# Mutating a minibinder at the edge of the MotB sheet

The starting design is an 88-residue minibinder modelled against MotB, a stator protein of the bacterial flagellar motor. Structures and outcomes here are computed, not measured, and each mutation's effect comes from comparing predicted complexes.

Target: MLEIQDQILFDSGRAEIRQEAQVLLQKVAGIIAEVPNQIVVEGHTDNVPINTAQFPSNWELSVSRAVRVVRFFSEQQKLPAKRFIASGHGEFQPVATNLTVAGRAQNRRVNIIISDLNFLDGETRQNE

Starting binder: RMFRSLEEVIRAMLEAFLYLSEEKGFRVRLTIAILAEPPPNGGVLRDENGRPLSPAEFDRLIASIDEPGVYRFRFRNLAFTLRLERRQ

The two are predicted to dock like this:
Amino acid sequence: MLEIQDQILFDSGRAEIRQEAQVLLQKVAGIIAEVPNQIVVEGHTDNVPINTAQFPSNWELSVSRAVRVVRFFSEQQKLPAKRFIASGHGEFQPVATNLTVAGRAQNRRVNIIISDLNFLDGETRQNE
Amino acid sequence: RMFRSLEEVIRAMLEAFLYLSEEKGFRVRLTIAILAEPPPNGGVLRDENGRPLSPAEFDRLIASIDEPGVYRFRFRNLAFTLRLERRQ
């Protein structure tokens, strides 16, 4: 069995992108390269507390994860840097219950958001 | 025949985004959520009720959308959300 685990972008408590996840992100980059749209990358965590020197809270962890993905797209995949916004939401935008292992796994995620807004207009306002 | 790869599904989602925005005139936001763990039965594209969707069924679903809303799909460790609003 040689399939790469697609769901794991990061090890627990770390912002470095796992090598297996880089293949997935390369595929995403190839497809978003075909359109000019603004790309927002959002980091999200589960509710398990973190407090390290590097990441005092889930806020810092979530932002750092988003930044690492944006840098992968812009620096390694050579997409125009001006297309990207990185943001972090800490633990405060759950998509599943934090009471279960499975729910927390769903909350540990990165969102890649493609909007019909043209980023050349320079706006970073939320238009949801 | 079912979707067979991440590339095929991501492309179909992007094409749906463009169609809903450019042809149907919605304001559209496509979110690709990369999740830490795949759900059970994640090897086929599924709607929010867990129903498998072929490419033809997905295209038919997208073409049938006439109202604002939030449309969710899942494939392996990817969750997709198309959020549609009427343009202001």

The binder's first strand runs antiparallel to a MotB strand, with Val28, Leu30, Ile32, Ile34 and Ala36 hydrogen-bonding through their backbones to the target's Asp116, Ile114, Ile112, Val110 and Arg108. Its first helix lays Ile10, Leu14, Phe17 and Leu18 on a hydrophobic patch formed by MotB's Ile31, Val35 and Ile114. Alongside, the binder's Glu7 and Arg11 form salt bridges with the target's Lys27 and Glu34.

Each mutant is made from the running best, initially this design, and compared with it.

## 1. L14Y/R27M

This mutant is predicted to bind far worse and is set aside. In the binder's helix, Leu14 touches both Ile31 and Val35 of MotB, whereas tyrosine keeps only Val35. The neighbouring Phe17 and Leu18 also lose contacts, suggesting that the larger ring props the helix away. Strand position 27 only grazes the target as either arginine or methionine.

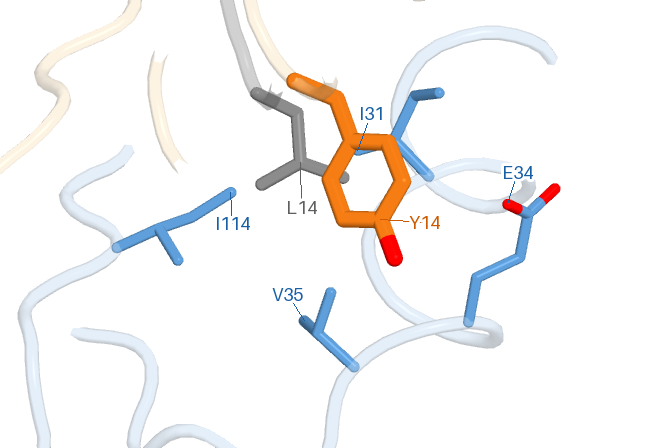
L14Y beside MotB's Ile31, Glu34, Val35 and Ile114, with the old side chain gray, the new one orange and target residues blue. These views use one predicted model apiece and draw its polar contacts as dashes; the text counts only contacts that most of the models share.

## 2. S21R/R29A/A36N

Predicted binding is better, and the mutant becomes the running best. In the helix, Ser21 hardly reaches MotB's Asp116, but arginine has the length and charge to form a salt bridge. On the strand, Ala29 rests against the target's Ser115, where arginine lay on Ile113. In the following loop, Asn36 gives up alanine's backbone bond to MotB's Gln7, but its amide hydrogen-bonds to that residue and to the backbone of Ile8, Leu9 and Phe10. Any of these changes could contribute.

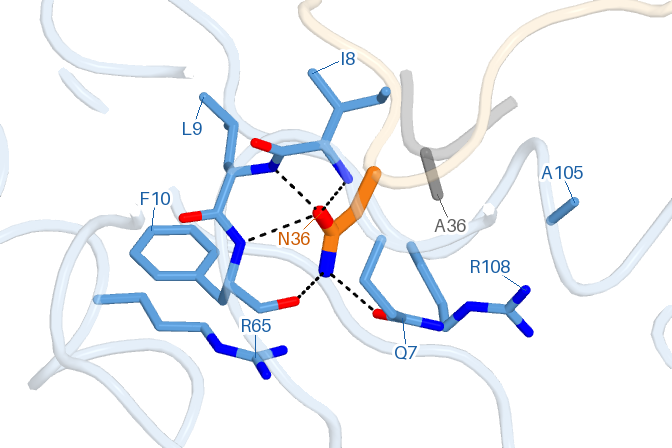
A36N among MotB's Gln7, Ile8, Leu9, Phe10 and Arg108.

## 3. A33S/N36E

The pair is predicted to bind better and is carried forward as the running best. Strand residue Ala33 only brushes the target, while serine's hydroxyl hydrogen-bonds to MotB's Asn111. Glu36 trades asparagine's side-chain hydrogen bonds for a salt bridge with the target's Arg108 and adds a backbone bond to Ala105. Both mutations supply a polar partner, and their shares of the gain cannot be separated.

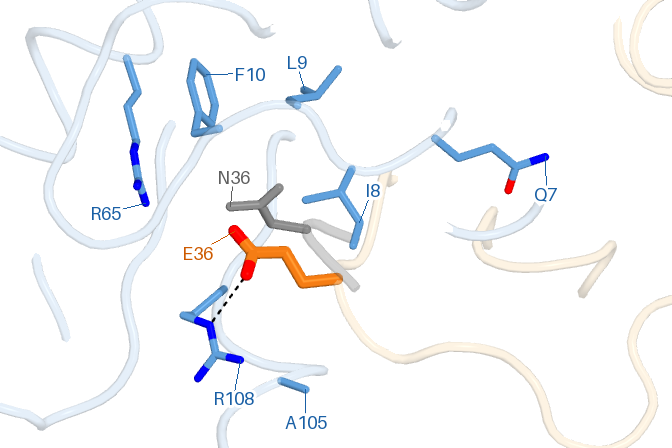
N36E with MotB's Ile8, Ala105 and Arg108.

## 4. F17L/L18E

These helix mutations are predicted to make binding worse and are not kept. Phe17 spans MotB's Asn37 and Ile114, but the smaller leucine reaches only Ile114. Glu18 abandons leucine's contact with the target's Val35, a nonpolar partner with little to offer a carboxylate. The salt bridge from binder Arg21 to Asp116 also disappears, so the disturbance seems to spread along the helix.

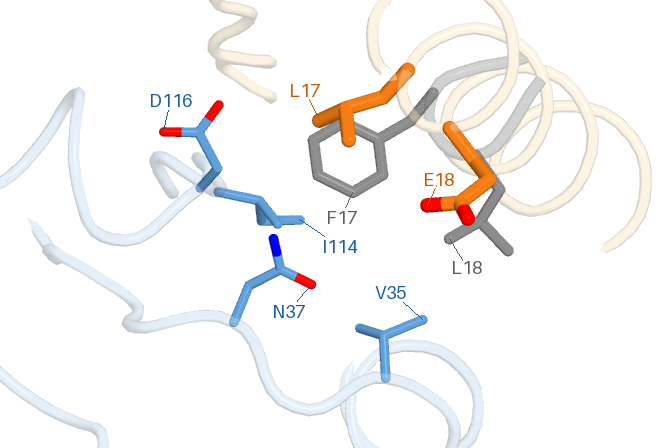
F17L/L18E near MotB's Val35, Asn37 and Ile114.

## 5. A29V/I34A/E36Q

The mutant is predicted to bind about as well, and the running best stands. However, it docks differently. Ile34 had packed against MotB's Leu9 and Leu24 and paired with Val110, whereas Ala34 lies by Gln5 and Gln7. Val29 moves from the target's Ser115 to Met1, and Gln36 finds no lasting partner. Because this is another interface, the tie does not show that the original one tolerates these mutations.

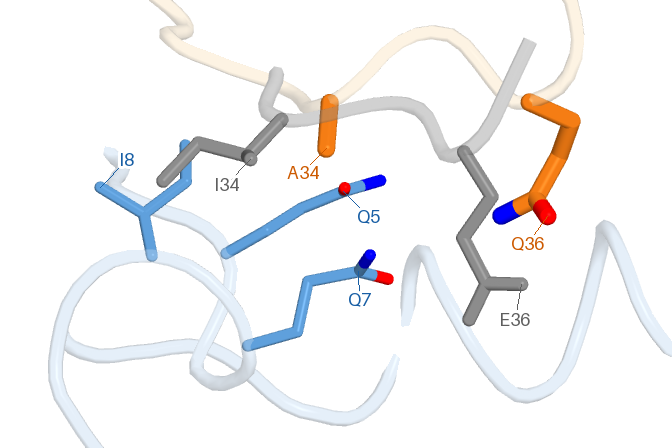
I34A/E36Q near MotB's Gln5, Gln7 and Ile8, with the old binder laid onto the new pose.

## 6. E7R/L18M

This helix mutant is predicted to bind worse and is dropped. Glu7 forms a salt bridge with MotB's Lys27, while arginine, sharing the lysine's charge, makes no stable contact. Met18 merely skims the target's Val35, against which leucine packed. The charge reversal is a plausible cause, though looser packing may add to it.

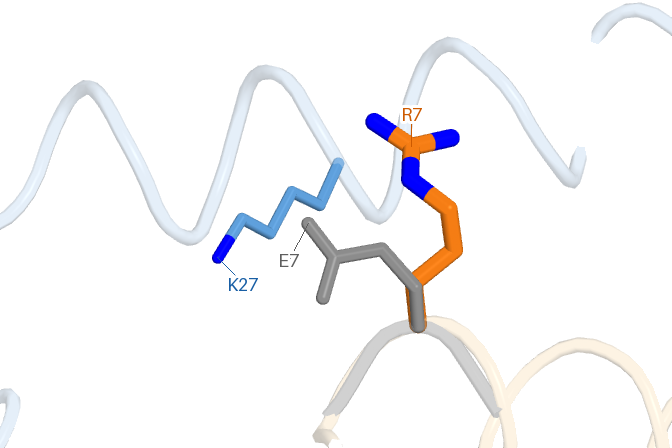
E7R opposite MotB's Lys27.

## 7. F17I/L30R/L35Q

Predicted binding is far worse, and the mutant is discarded. No reliable placement emerges, so only the old contacts can be read. The binder's Phe17 and Leu30 both rested on MotB's Ile114, and Leu35 lay along Arg109. Shrinking the first while making the others charged or polar probably removes too much hydrophobic surface.

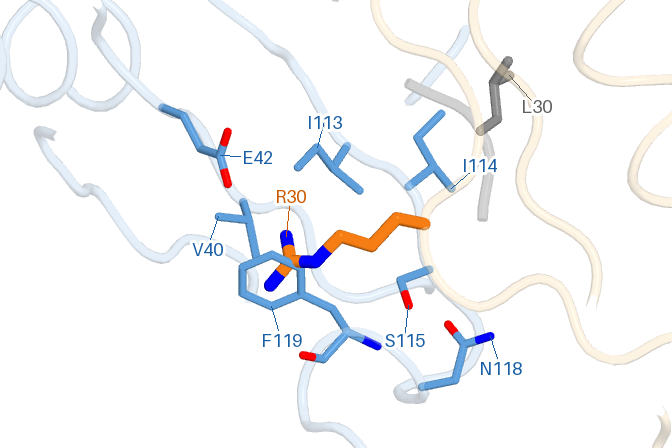
L30R near MotB's Ile113, Ile114 and Ser115, with the mutant laid onto the earlier design's pose.

## 8. I32Y/E36Q/E37L

This combination is predicted to bind far worse, leaving the running best in place. Strand residue Tyr32 keeps isoleucine's backbone bond to MotB's Ile112. In the loop, Gln36 still hydrogen-bonds to the target's Arg108 but cannot form a salt bridge. Leu37 touches Ala105 while losing glutamate's hydrogen bonds to Ala105 and Gln106. A weaker loop may be responsible, or the bulky tyrosine may carry a cost that the contacts do not reveal.

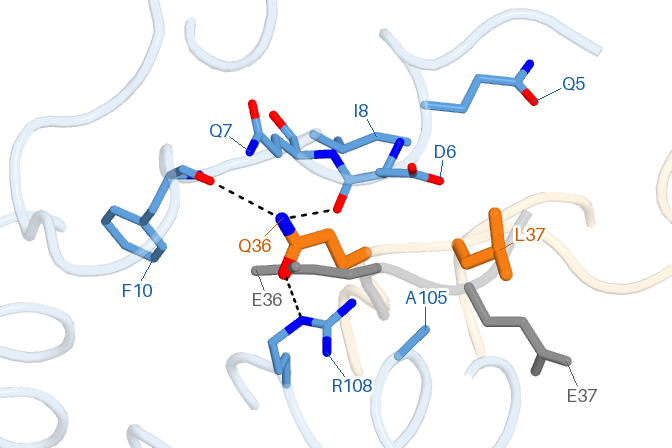
E36Q/E37L with MotB's Gln7, Phe10, Ala105 and Arg108.

## 9. R21T/I34A/L78F

The prediction is far worse binding, and nothing is retained. Threonine is too short and uncharged to replace Arg21's salt bridge with MotB's Asp116. The binder again docks differently, with Ala34 beside the target's Gln5 and Gln7, while position 78, on the third strand, moves from Leu24 to Ile8. Both mutants containing I34A shift, suggesting that the isoleucine helps hold the original arrangement.

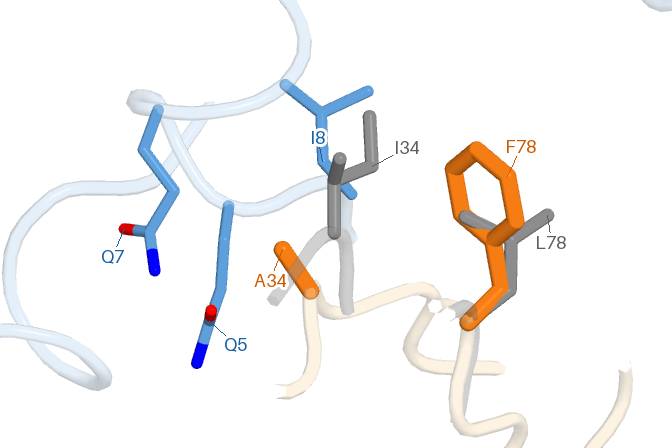
I34A/L78F by MotB's Gln5, Gln7 and Ile8, with the old binder laid onto the new pose.

## 10. R21K/E36A/E85R

The mutant is predicted to bind worse and is passed over. Lys21 preserves the salt bridge to MotB's Asp116, and third-strand Arg85 reaches Phe119 where glutamate had no partner. Ala36 keeps its backbone bond to the target's Arg108 but loses the salt bridge, the Ile8 contact and the bond to Ala105. That makes E36A the likeliest cause, although it is not tested alone.

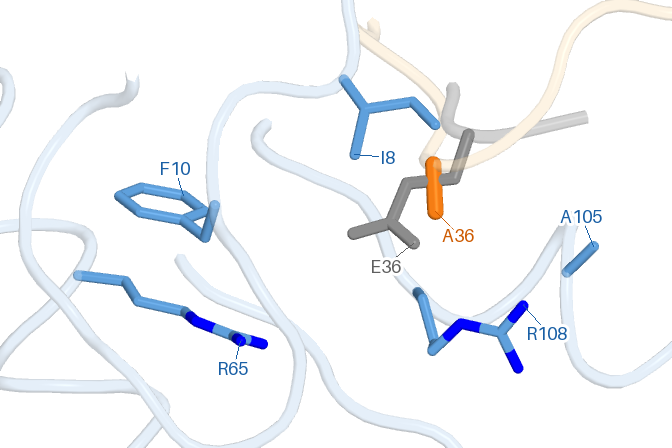
E36A beside MotB's Ile8, Ala105 and Arg108.

## 11. L18P/E85R

Binding is predicted to be far worse, so the running best stays. Pro18 loses leucine's contact with MotB's Val35, and the binder adopts another pose. Position 85 has no consistent target contact before or after. Proline lacks the backbone NH that a helix needs, so distortion of the binder's helix is a reasonable explanation.

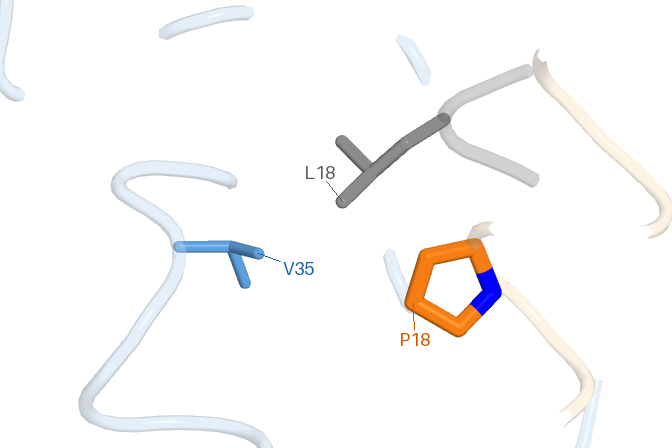
L18P near MotB's Val35.

## 12. L14Y/L30G

This mutant too is predicted to bind far worse and is rejected. As before, Tyr14 loses MotB's Ile31, and the binder's Phe17 and Leu18 lose Asn37 and Val35. The repetition strengthens the inference that tyrosine fits poorly here. Gly30 keeps the backbone bond to the target's Ile114, but has no side chain to pack against it and tends to destabilize a strand.

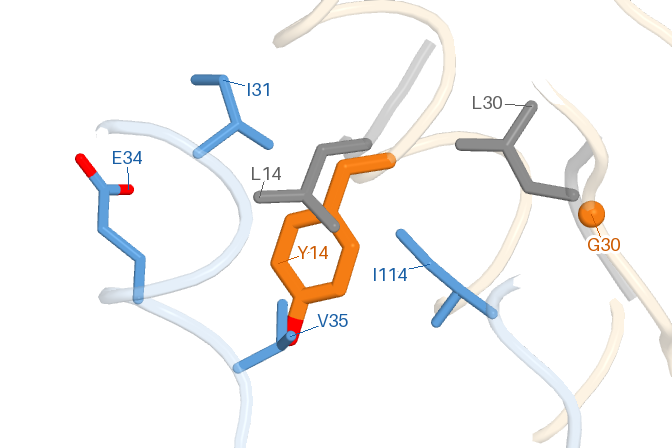
L14Y/L30G against MotB's Ile31, Val35 and Ile114.

## 13. E37G/R83Y

Predicted binding is essentially unchanged, and the mutations are not adopted. Glu37 hydrogen-bonds to MotB's Ala105 and Gln106, which glycine scarcely touches. Position 83, on the third strand, stays clear of the target with either residue. Glu37's bonds therefore appear dispensable, which makes their loss an unlikely sole explanation for mutant 8.

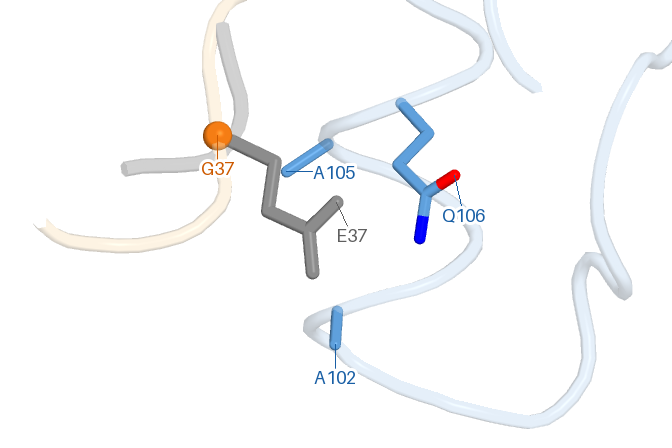
E37G next to MotB's Ala102, Ala105 and Gln106.

## 14. I10L/T31I/P39D

The mutant is predicted to bind better and takes over as the running best. In the helix, Ile10 touched only MotB's Ile31, while leucine also reaches Lys27 and Val28. On the strand, the binder's new Ile31 keeps threonine's partners, Asn111 and Ile113, but offers a larger, wholly nonpolar side chain. Loop residue Asp39 gives up proline's contact with the target's Ile4.

Improved packing at 10 or 31 may explain the gain. It comes even though the binder's Phe17 leaves Asn37 and Leu18 leaves Val35, so those contacts are not essential.

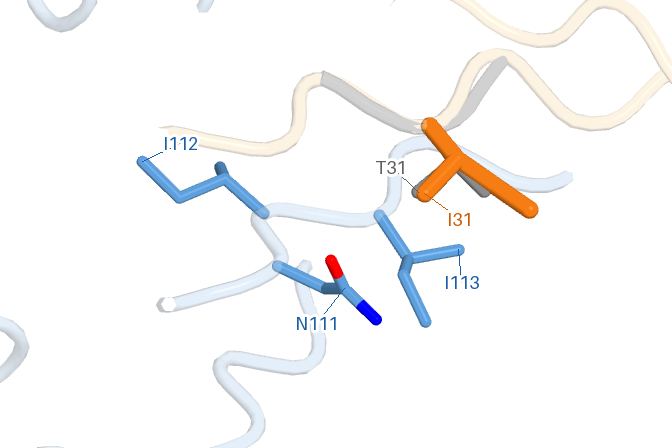
T31I over MotB's Asn111, Ile112 and Ile113.

## 15. F17W/A29S/E37Q

No clear change in binding is predicted, and the running best is retained. Trp17 keeps phenylalanine's contact with MotB's Ile114 and extends to Val35 and Asn37, while Gln37 reproduces glutamate's contacts with Ala105 and Gln106. Ser29, however, no longer sits firmly on the target's Ser115, and the binder's Val28 loses its backbone pairing with Asp116. Gains and losses may cancel.

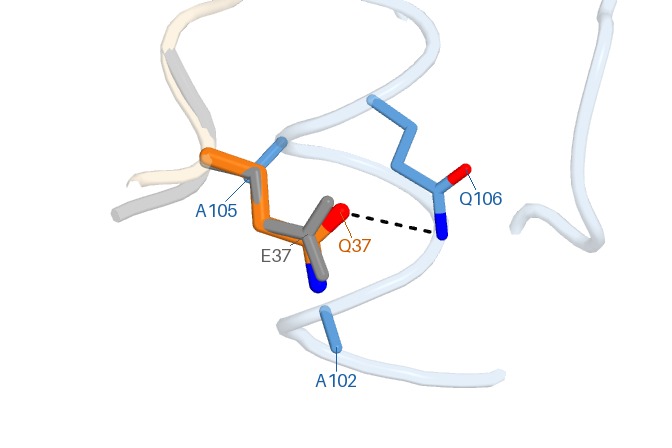
E37Q with MotB's Ala102, Ala105 and Gln106.

## 16. F17R/R27L/E37R

This mutant is predicted to bind far worse and is abandoned. It yields no dependable pose. Previously, Phe17 covered MotB's Ile114, Arg27 lay against Asp116 and Leu117, and Glu37 bonded to Ala105 and Gln106. Since position 37 accepts glycine and glutamine, suspicion falls more on the charge introduced at hydrophobic position 17, without clearing the other mutations.

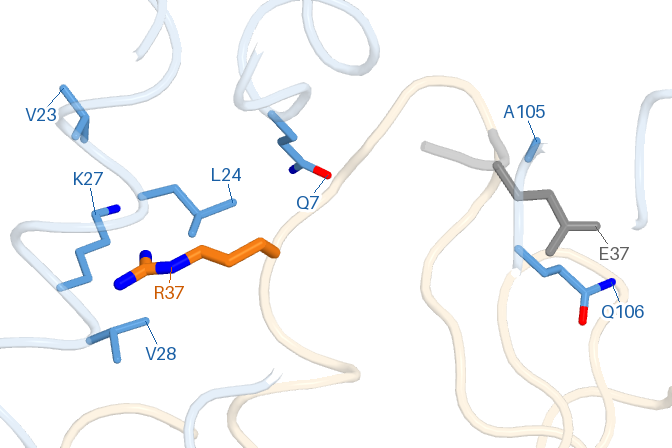
E37R with MotB's Ala105 and Gln106, the mutant laid onto the earlier design's pose.

## 17. E37Y/P38W/R76W

Predicted binding stays about level, so these loop mutations are left behind. Tyr37 loses the hydrogen bond to MotB's Gln106 but adds packing on Ala102. Trp38 keeps proline's contact with the target's Ile4 and adds Gln7, while Trp76 loses arginine's faint touch on Gln7. This margin of the interface seems to accommodate large rings without rewarding them.

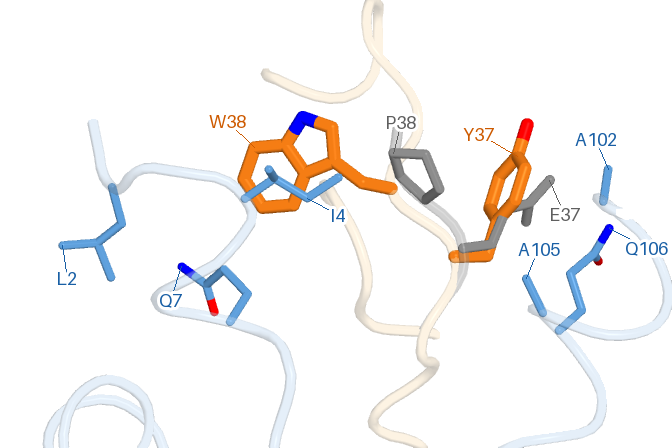
E37Y/P38W among MotB's Ile4, Gln7, Ala102, Ala105 and Gln106.

## 18. R11Q/L30R

The pair is predicted to bind far worse and is not carried forward. In the helix, neutral Gln11 loses arginine's salt bridge with MotB's Glu34. Arg30 retains leucine's backbone bond and packing with the target's Ile114, but brings a charge to a hydrophobic site. The binder's Leu10, Arg21 and Val28 all lose contacts too. Either mutation could be responsible, though every mutant that replaces Leu30 fares much worse.

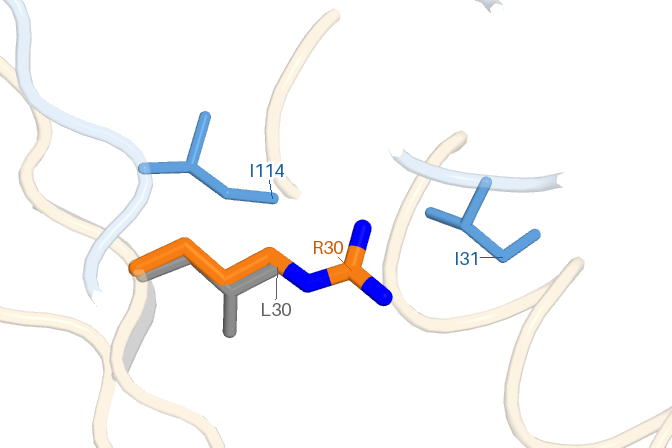
L30R beside MotB's Ile31 and Ile114.

## What MotB wants from a binder

The best design overall is mutant 14, predicted to bind far better than the start and with a confidently modelled interface. It carries I10L/S21R/R29A/T31I/A33S/A36E/P39D.

Final binder: RMFRSLEEVLRAMLEAFLYLREEKGFRVALIISILEEPDPNGGVLRDENGRPLSPAEFDRLIASIDEPGVYRFRFRNLAFTLRLERRQ

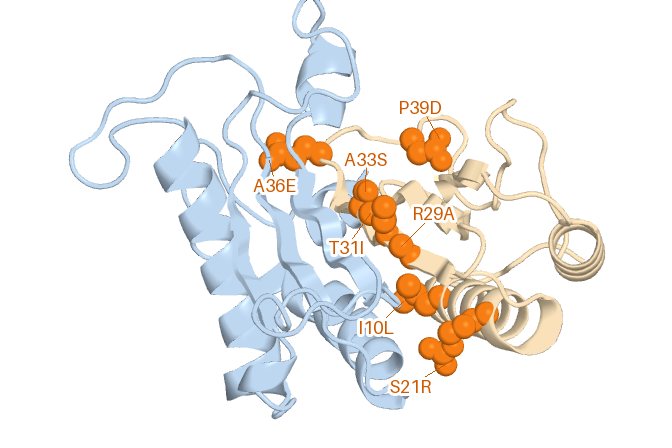
The final complex, with MotB pale blue, the binder pale orange and side chains that differ from the start as orange spheres.

The predictions favor a strand that pairs with MotB from Arg108 to Asp116, backed by a helix that covers the neighbouring hydrophobic patch. On the binder's strand, they favor leucine at 30 against the target's Ile114 and isoleucine at 34 against Leu9 and Leu24, with isoleucine at 31 and serine at 33 facing Ile113 and Asn111. On the helix, they favor leucines at 10 and 14 against MotB's Ile31, and an aromatic ring at 17 over Ile114.

Around this core, the preferred charges complement the target: binder Glu7 near Lys27, Arg11 with Glu34, Arg21 with Asp116 and Glu36 with Arg108. Position 37 accepts side chains from glycine to tyrosine, and extra bulk there and at 38 brings no predicted gain.

The predictions argue against tyrosine at 14, arginine at 7, 17 or 30, glycine at 30, proline within the helix and alanine at 34. Every mutation was made alongside others, so these preferences are inferences, firmest where several mutants agree, as at positions 14 and 30.